# Mutating a minibinder against an NADPH-dependent FMN reductase

The target was an NADPH-dependent FMN reductase from Alphaproteobacteria.

Target sequence: MFIPVIYGSVRNARVGIRAARMMTKAIDARGKEAKLIDPALFRLPLLDKRIFEFEDEEMPAAISELSEIFKRANAFVFVTAEYNHCIPPALKNLVDHFGTDEFGGRPAGIVSYSASRFGGVRAAEQMRLLVPSFGAITIPNAMSIPEVGDAIGEDGTTPHGSPWPDLTDAFLTELFAWARAAPGKTNHDGID

Starting binder: MEKIIKAASKLMKGILGPLVEKNASKMDKEELKTFSKSLVRYLEERIPNDEDYKEFKRLVEEEF

Folding the sequences together gives this model.
């Protein structure tokens, strides 16, 4: 079972990458394959052409690589900040390059975070509108992580007695069950 | 468990119905319980008054 963890920020002071690292570690600890999708490493241009609008020879390598990653996914985890009540520009720009071939027919879980006490819940609601537009299925469970800089260490670890390990386990158990029921068109051997 | 799988497949018709039936029949009891309870939550937000949904919810509550 392969699950990309899609992180949505390219800002230099990216405290919320901690939440993406926590999720990546937790998926790996459950014996599943995770991949952190960091938009700072792929450097997608501001949207001009969606993947199906490119001529064969003009398709950027980053878009081709991400398309192959997403097509082999059994489920997705989106990790979003909240910028002015909305999802970050980098996340919107990343997903808008792709379509149903990359995301369709597979479950997605939403993890939101904030520096403040609200946990990015407005951005999470926007993701619930956006994700189905690509044909993906937003699972009912979600995680909202207030004060992410205090909640999660730089490497994605959590303090003793933190609620986040149990909440993550419940979230991933639900996501894995959806992925078993609906692994998508690009399902590979070893859905486990 | 077979009635739950068929009821779930019927409700997810057109998008995931055939795939759900095929794959859910391979799930163990705990996996099916997790998925079925989550699907009840998913459908309650969308079609709470649908008669096929109400029967699915009843079957899940009876089994799990």
């Amino acid at each position: 079972m392969f699950i990309p963890v899609i992180y949505g920020s390219v800002r230099n002071a990216r405290v919320g990458i901690r939440a993406a690292r926590m999720m990546t570690k937790a998926i790996d600890a459950r014996g599943k394959e995770a991949k952190l999708i960091d938009p700072a490493l792929f450097r997608l241009p501001l949207l001009d052409k969606r993947i199906f609008e490119f001529e064969d020879e003009e398709m950027p390598a980053a878009i081709s690589e991400l398309s192959e990653i997403f097509k082999r996914a059994n489920a997705f985890v989106f990790v979003t900040a909240e910028y002015n009540h909305c999802i970050p520009p980098a996340l919107k720009n990343l997903v808008d390059h792709f379509g149903t071939d990359e995301f369709g027919g597979r479950p997605a879980g939403i993890v939101s975070y904030s520096a403040s006490r609200f946990g990015g819940v407005r951005a999470a609601e926007q993701m619930r509108l956006l994700v189905p537009s690509f044909g993906a299925i937003t699972i009912p469970n979600a995680m909202s992580i207030p004060e992410v800089g205090d909640a999660i260490g730089e490497d994605g670890t959590t303090p003793h007695g933190s609620p986040w390990p149990d909440l993550t386990d419940a979230f991933l158990t639900e996501l894995f069950a959806w992925a078993r029921a609906a692994p998508g068109k690009t399902n590979h051997d070893g859905i486990d | 468990m077979e009635k739950i799988i068929k009821a779930a497949s019927k409700l997810m018709k057109g998008i995931l119905g055939p795939l759900v039936e095929k794959n859910a029949s391979k799930m163990d009891k705990e996996e099916l319980k997790t998925f079925s309870k989550s699907l009840v939550r998913y459908l309650e937000e969308r079609i709470p008054n649908d008669e096929d949904y109400k029967e699915f919810k009843r079957l899940v509550e009876e089994e799990f």

All structures and changes in binding described here were predicted, not measured.

## Step 1: Binder positions 24 and 51

Ala24 to Leu, together with Glu51 to Pro, scored above the starting design and became the parent. In helix 2, Leu24 reached target Ala181, which the short alanine had not reliably touched, and binder Ile15 settled against target Ile137. Position 51, in helix 4, made no lasting contact as either residue, making the added hydrophobic packing the likelier explanation.

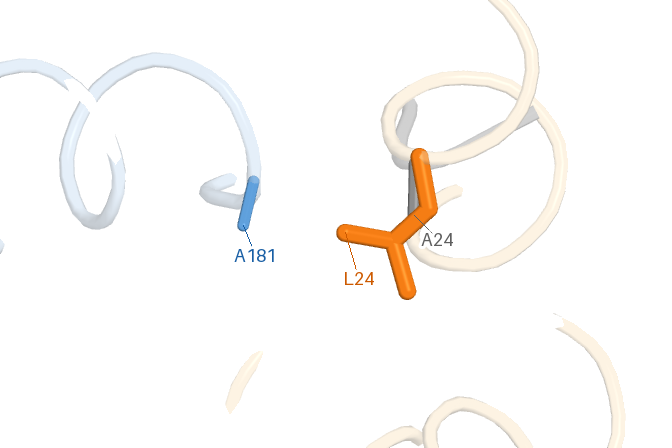
Ala24 to Leu beside target Ala181, with the old side chain gray, the new one orange and the target blue. Here and below, any dashes link polar atoms that lie close in one sampled model; the text goes by what most predictions agree on, which may be fewer bonds.

## Step 2: Binder positions 39 and 41

Leu39 to Val with Arg41 to Thr, both in helix 3, was predicted to be neutral, and the parent stayed. Valine still met target Trp178, while threonine kept target Pro140 but gave up the salt bridge to target Glu174. A new bridge from binder Glu45 to target Arg128 may have compensated, although binder Arg46 also approached that positive charge.

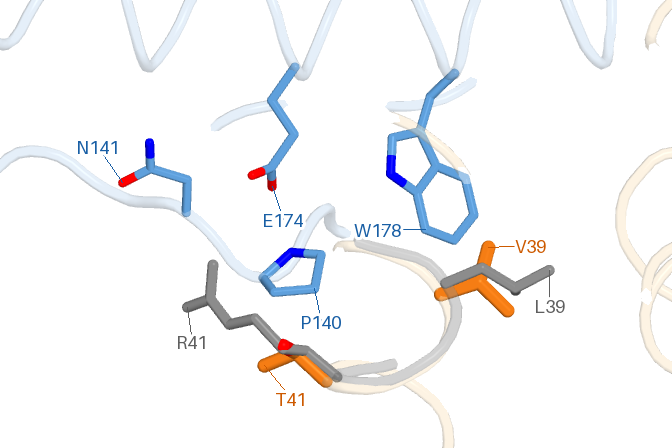
Arg41 to Thr and Leu39 to Val, with target Pro140, Asn141, Glu174 and Trp178.

## Step 3: Binder positions 34 and 38

Thr34 to Tyr plus Ser38 to Phe scored far below the parent. In helix 3, Thr34 had rested on target Thr173, Glu174 and Ala177, and Ser38 had hydrogen-bonded to target Glu174 and Trp178. The variant could not be placed reliably, perhaps because the rings crowded a closely fitting surface.

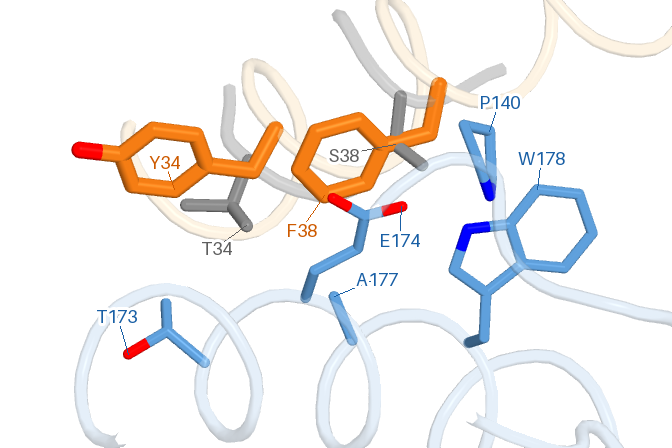
Ser38 to Phe and Thr34 to Tyr, with target Pro140, Thr173, Glu174, Ala177 and Trp178.

## Step 4: Binder positions 20 and 39

With Val20 to Gln and Leu39 to Phe, predicted affinity decreased sharply. Position 20, in helix 2, only grazed the target either way. Phe39 still lay against target Trp178, but binder Met12 lost its contact there. The bulkier ring may have displaced it, or glutamine may have disturbed the binder's own packing.

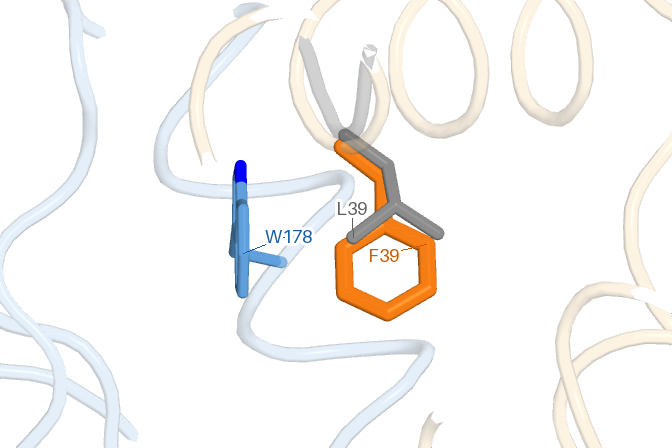
Leu39 to Phe next to target Trp178.

## Step 5: Binder positions 12 and 16

Met12 to Leu and Leu16 to Arg, in helix 1, were together predicted to be deleterious. Leu12 did not hold methionine's contact with target Trp178, and Arg16 traded target Ile137 and Ala182 for Pro183. Binder Ile15 also left target Ile137, suggesting that the helix had lost its hydrophobic footing.

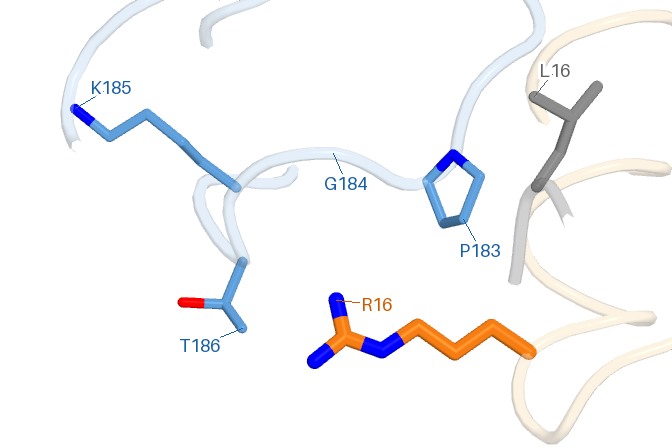
Leu16 to Arg near target Pro183, Gly184, Lys185 and Thr186, with the old binder laid onto the new pose.

## Step 6: Binder position 39

Leu39 to Ala scored level with the parent and was not kept. Alanine only brushed target Trp178, so the leucine's fuller contact apparently contributed little.

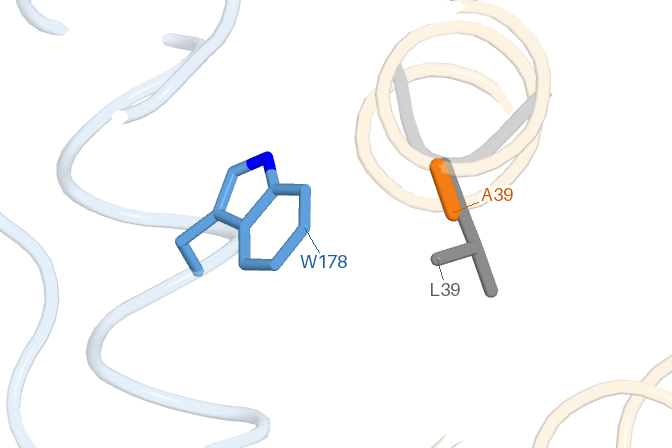
Leu39 to Ala beside target Trp178.

## Step 7: Binder positions 31 and 35

Predicted affinity decreased with Glu31 to Asp and Phe35 to Trp, both in helix 3. Aspartate preserved the salt bridge and packing with target Arg180, and tryptophan covered target Ala177, Trp178 and Ala181 as phenylalanine had. The contacts did not explain the loss.

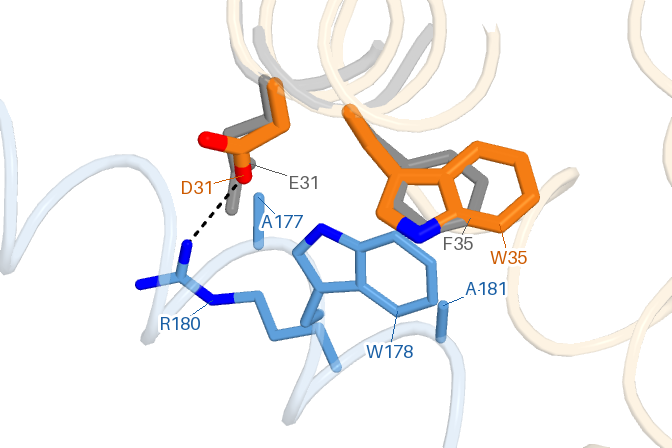
Phe35 to Trp and Glu31 to Asp, with target Ala177, Trp178, Arg180 and Ala181.

## Step 8: Binder positions 16 and 38

Leu16 to Tyr combined with Ser38 to His was predicted to be strongly deleterious. No dependable binding arrangement emerged. Either ring could have been responsible: tyrosine may have been too large against target Ile137 and Ala182, or histidine too bulky for serine's hydrogen-bonding site between target Glu174 and Trp178.

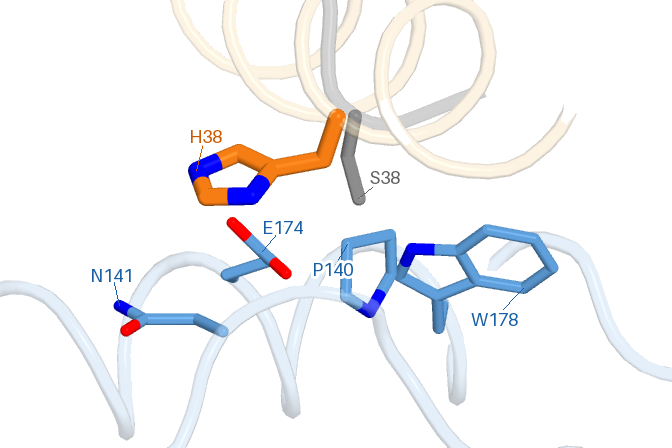
Ser38 to His near target Pro140, Asn141, Glu174 and Trp178, with the variant laid onto the earlier design's pose.

## Step 9: Binder position 27

Met27 to Phe, in the loop before helix 3, left predicted affinity essentially unchanged and was set aside. The ring kept target Arg180 and Ala181 and added Ala177, but binder Thr34 and Glu31 lost their packing on target Ala177 and Arg180, respectively. Binder Glu45 and Arg46 again approached target Arg128. Gains and losses seemed to cancel.

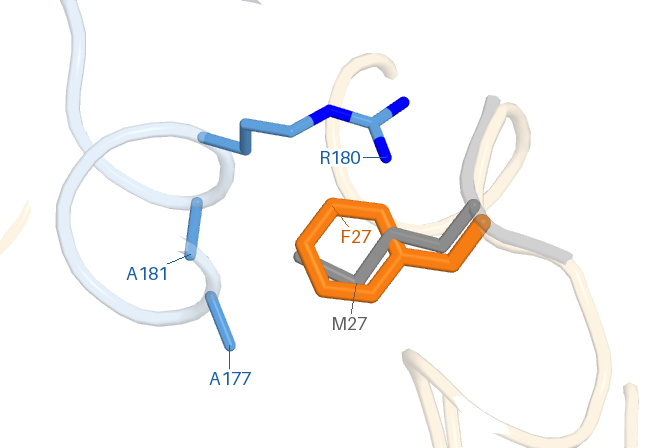
Met27 to Phe against target Ala177, Arg180 and Ala181.

## Step 10: Binder positions 15 and 41

Ile15 to Phe with Arg41 to Gly was predicted to be neutral, leaving the parent in place. Phe15, in helix 1, only skimmed target Ile137 and Gly105, and binder Met12 came off target Trp178. Gly41 scarcely reached target Pro140 and could not pair with target Glu174, so that salt bridge again looked dispensable.

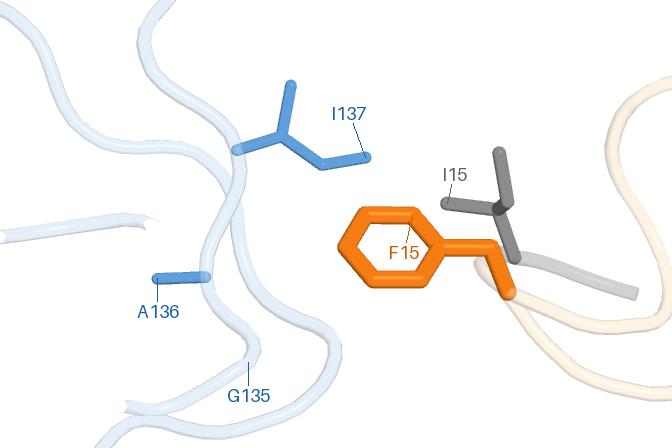
Ile15 to Phe near target Gly135, Ala136 and Ile137.

## Step 11: Binder positions 34 and 41

Thr34 to His and Arg41 to Leu scored below the parent. Histidine kept target Thr173 but lost Glu174 and Ala177. Leucine retained target Pro140 without arginine's salt bridge, while binder Glu45 and Arg46 neared target Arg128. Since losing Arg41 had been tolerated before, histidine was the stronger suspect.

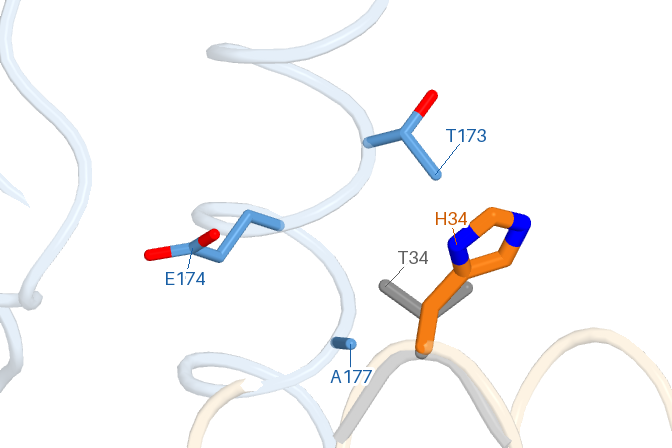
Thr34 to His beside target Thr173, Glu174 and Ala177.

## Step 12: Binder positions 19 and 53

With Leu19 to Gln and Tyr53 to Phe, predicted affinity increased, and this variant became the parent. Neither position, in helices 2 and 4 respectively, held a persistent target contact before or after. Binder Glu45 bridged to target Arg128, with binder Arg46 nearby, but that arrangement had also appeared without benefit. The contacts left this gain unexplained.

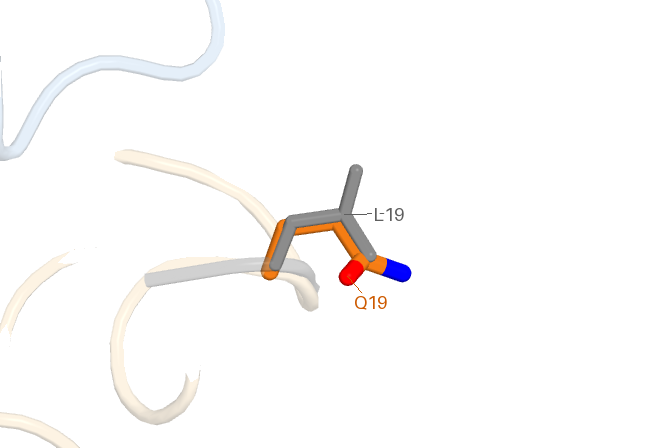
Leu19 to Gln, with no target residue close enough to draw.

## Step 13: Binder positions 38 and 45

Ser38 to Gly plus Glu45 to Pro scored far below the new parent. Glycine lost the hydrogen bonds to target Glu174 and Trp178, proline lost the bridge to target Arg128, and binder Met12 and Ile15 slipped off the target. Both substitutions tend to destabilize helices, so helix 3 itself may have suffered.

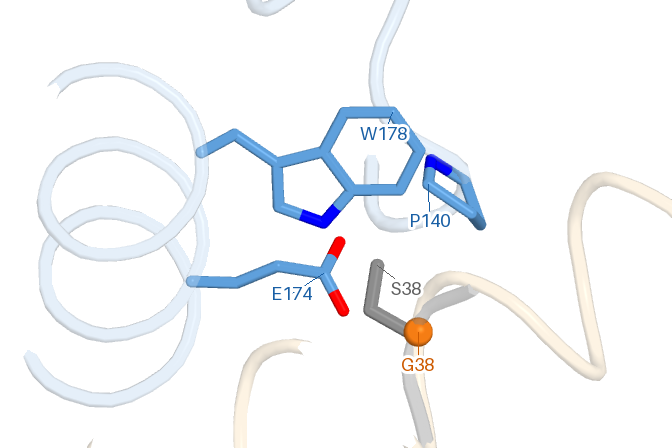
Ser38 to Gly, with target Pro140, Glu174 and Trp178.

## Step 14: Binder positions 31 and 35

Glu31 to Asp, now paired with Phe35 to Ile, was predicted to be deleterious. Asp31 kept the bridge to target Arg180 but lost the packing. Ile35 met the same residues as phenylalanine, yet binder Leu24 left target Ala181 and binder Thr34 left target Glu174. Because step 7 also contained Asp31, the shorter acid could account for both losses, as could a poorer fit at position 35.

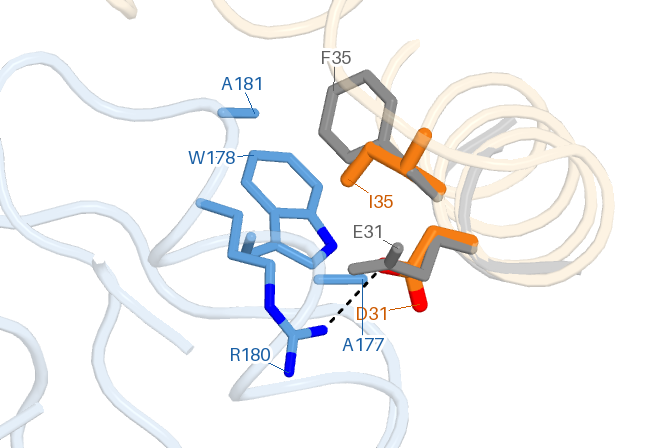
Phe35 to Ile and Glu31 to Asp, with target Ala177, Trp178, Arg180 and Ala181.

## Step 15: Binder position 24

Reverting Leu24 to Ala decreased predicted affinity. The contact with target Ala181 disappeared. This isolated one mutation from step 1 and supported the idea that leucine's longer reach mattered.

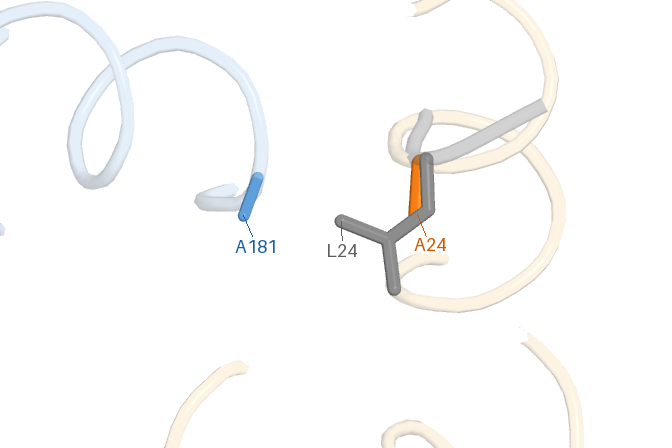
Leu24 to Ala beside target Ala181.

## Step 16: Binder position 15

Ile15 to Thr was predicted to be beneficial and was carried forward. Threonine, also β-branched but smaller and more polar, lay against target Ile137 as isoleucine had. No new contact accounted for the improvement.

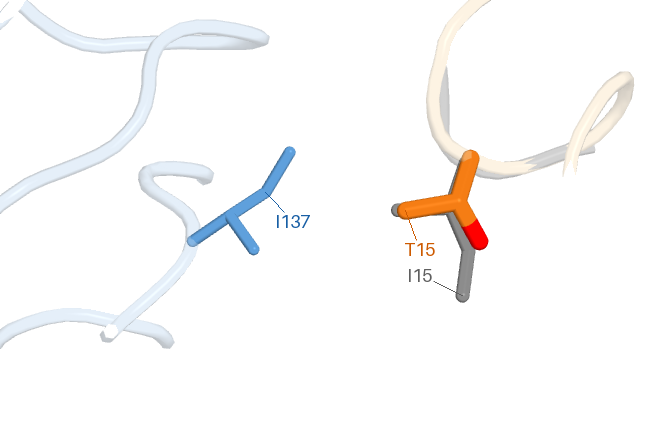
Ile15 to Thr against target Ile137.

## The final design

The step 16 design was the best overall, scoring far above the start with a confidently modelled interface. It carried Ile15 to Thr, Leu19 to Gln, Ala24 to Leu, Glu51 to Pro and Tyr53 to Phe.

Final binder: MEKIIKAASKLMKGTLGPQVEKNLSKMDKEELKTFSKSLVRYLEERIPNDPDFKEFKRLVEEEF

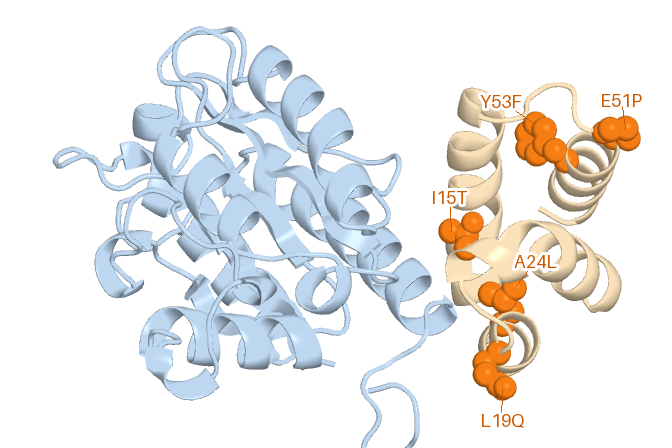
The final complex, with the target pale blue, the binder pale orange and side chains that differ from the start as orange spheres.

## What the target wants

The predictions favor hydrophobic cover for target Trp178, Ala181 and their neighbors, supplied by binder Met12, Leu16, Leu24, Met27, Phe35 and Tyr42. Target Ile137 was better served by threonine than isoleucine at binder position 15. Against the target helix, the favored residues were small and hydroxyl-bearing: Thr34, and Ser38 with its hydrogen bonds to target Glu174 and Trp178. Binder Asn23 hydrogen-bonded to the backbone of target Ala181 and Ala182, while binder Glu31 and Glu45 paired with target Arg180 and Arg128. Binder positions 39 and 41 tolerated smaller side chains.

The predictions argue against rings at binder positions 34, 38 and 39, arginine or tyrosine at 16, glycine or proline within helix 3, and replacing the Glu31 and Phe35 pair. These warnings all came from paired mutations, so individual blame remains uncertain.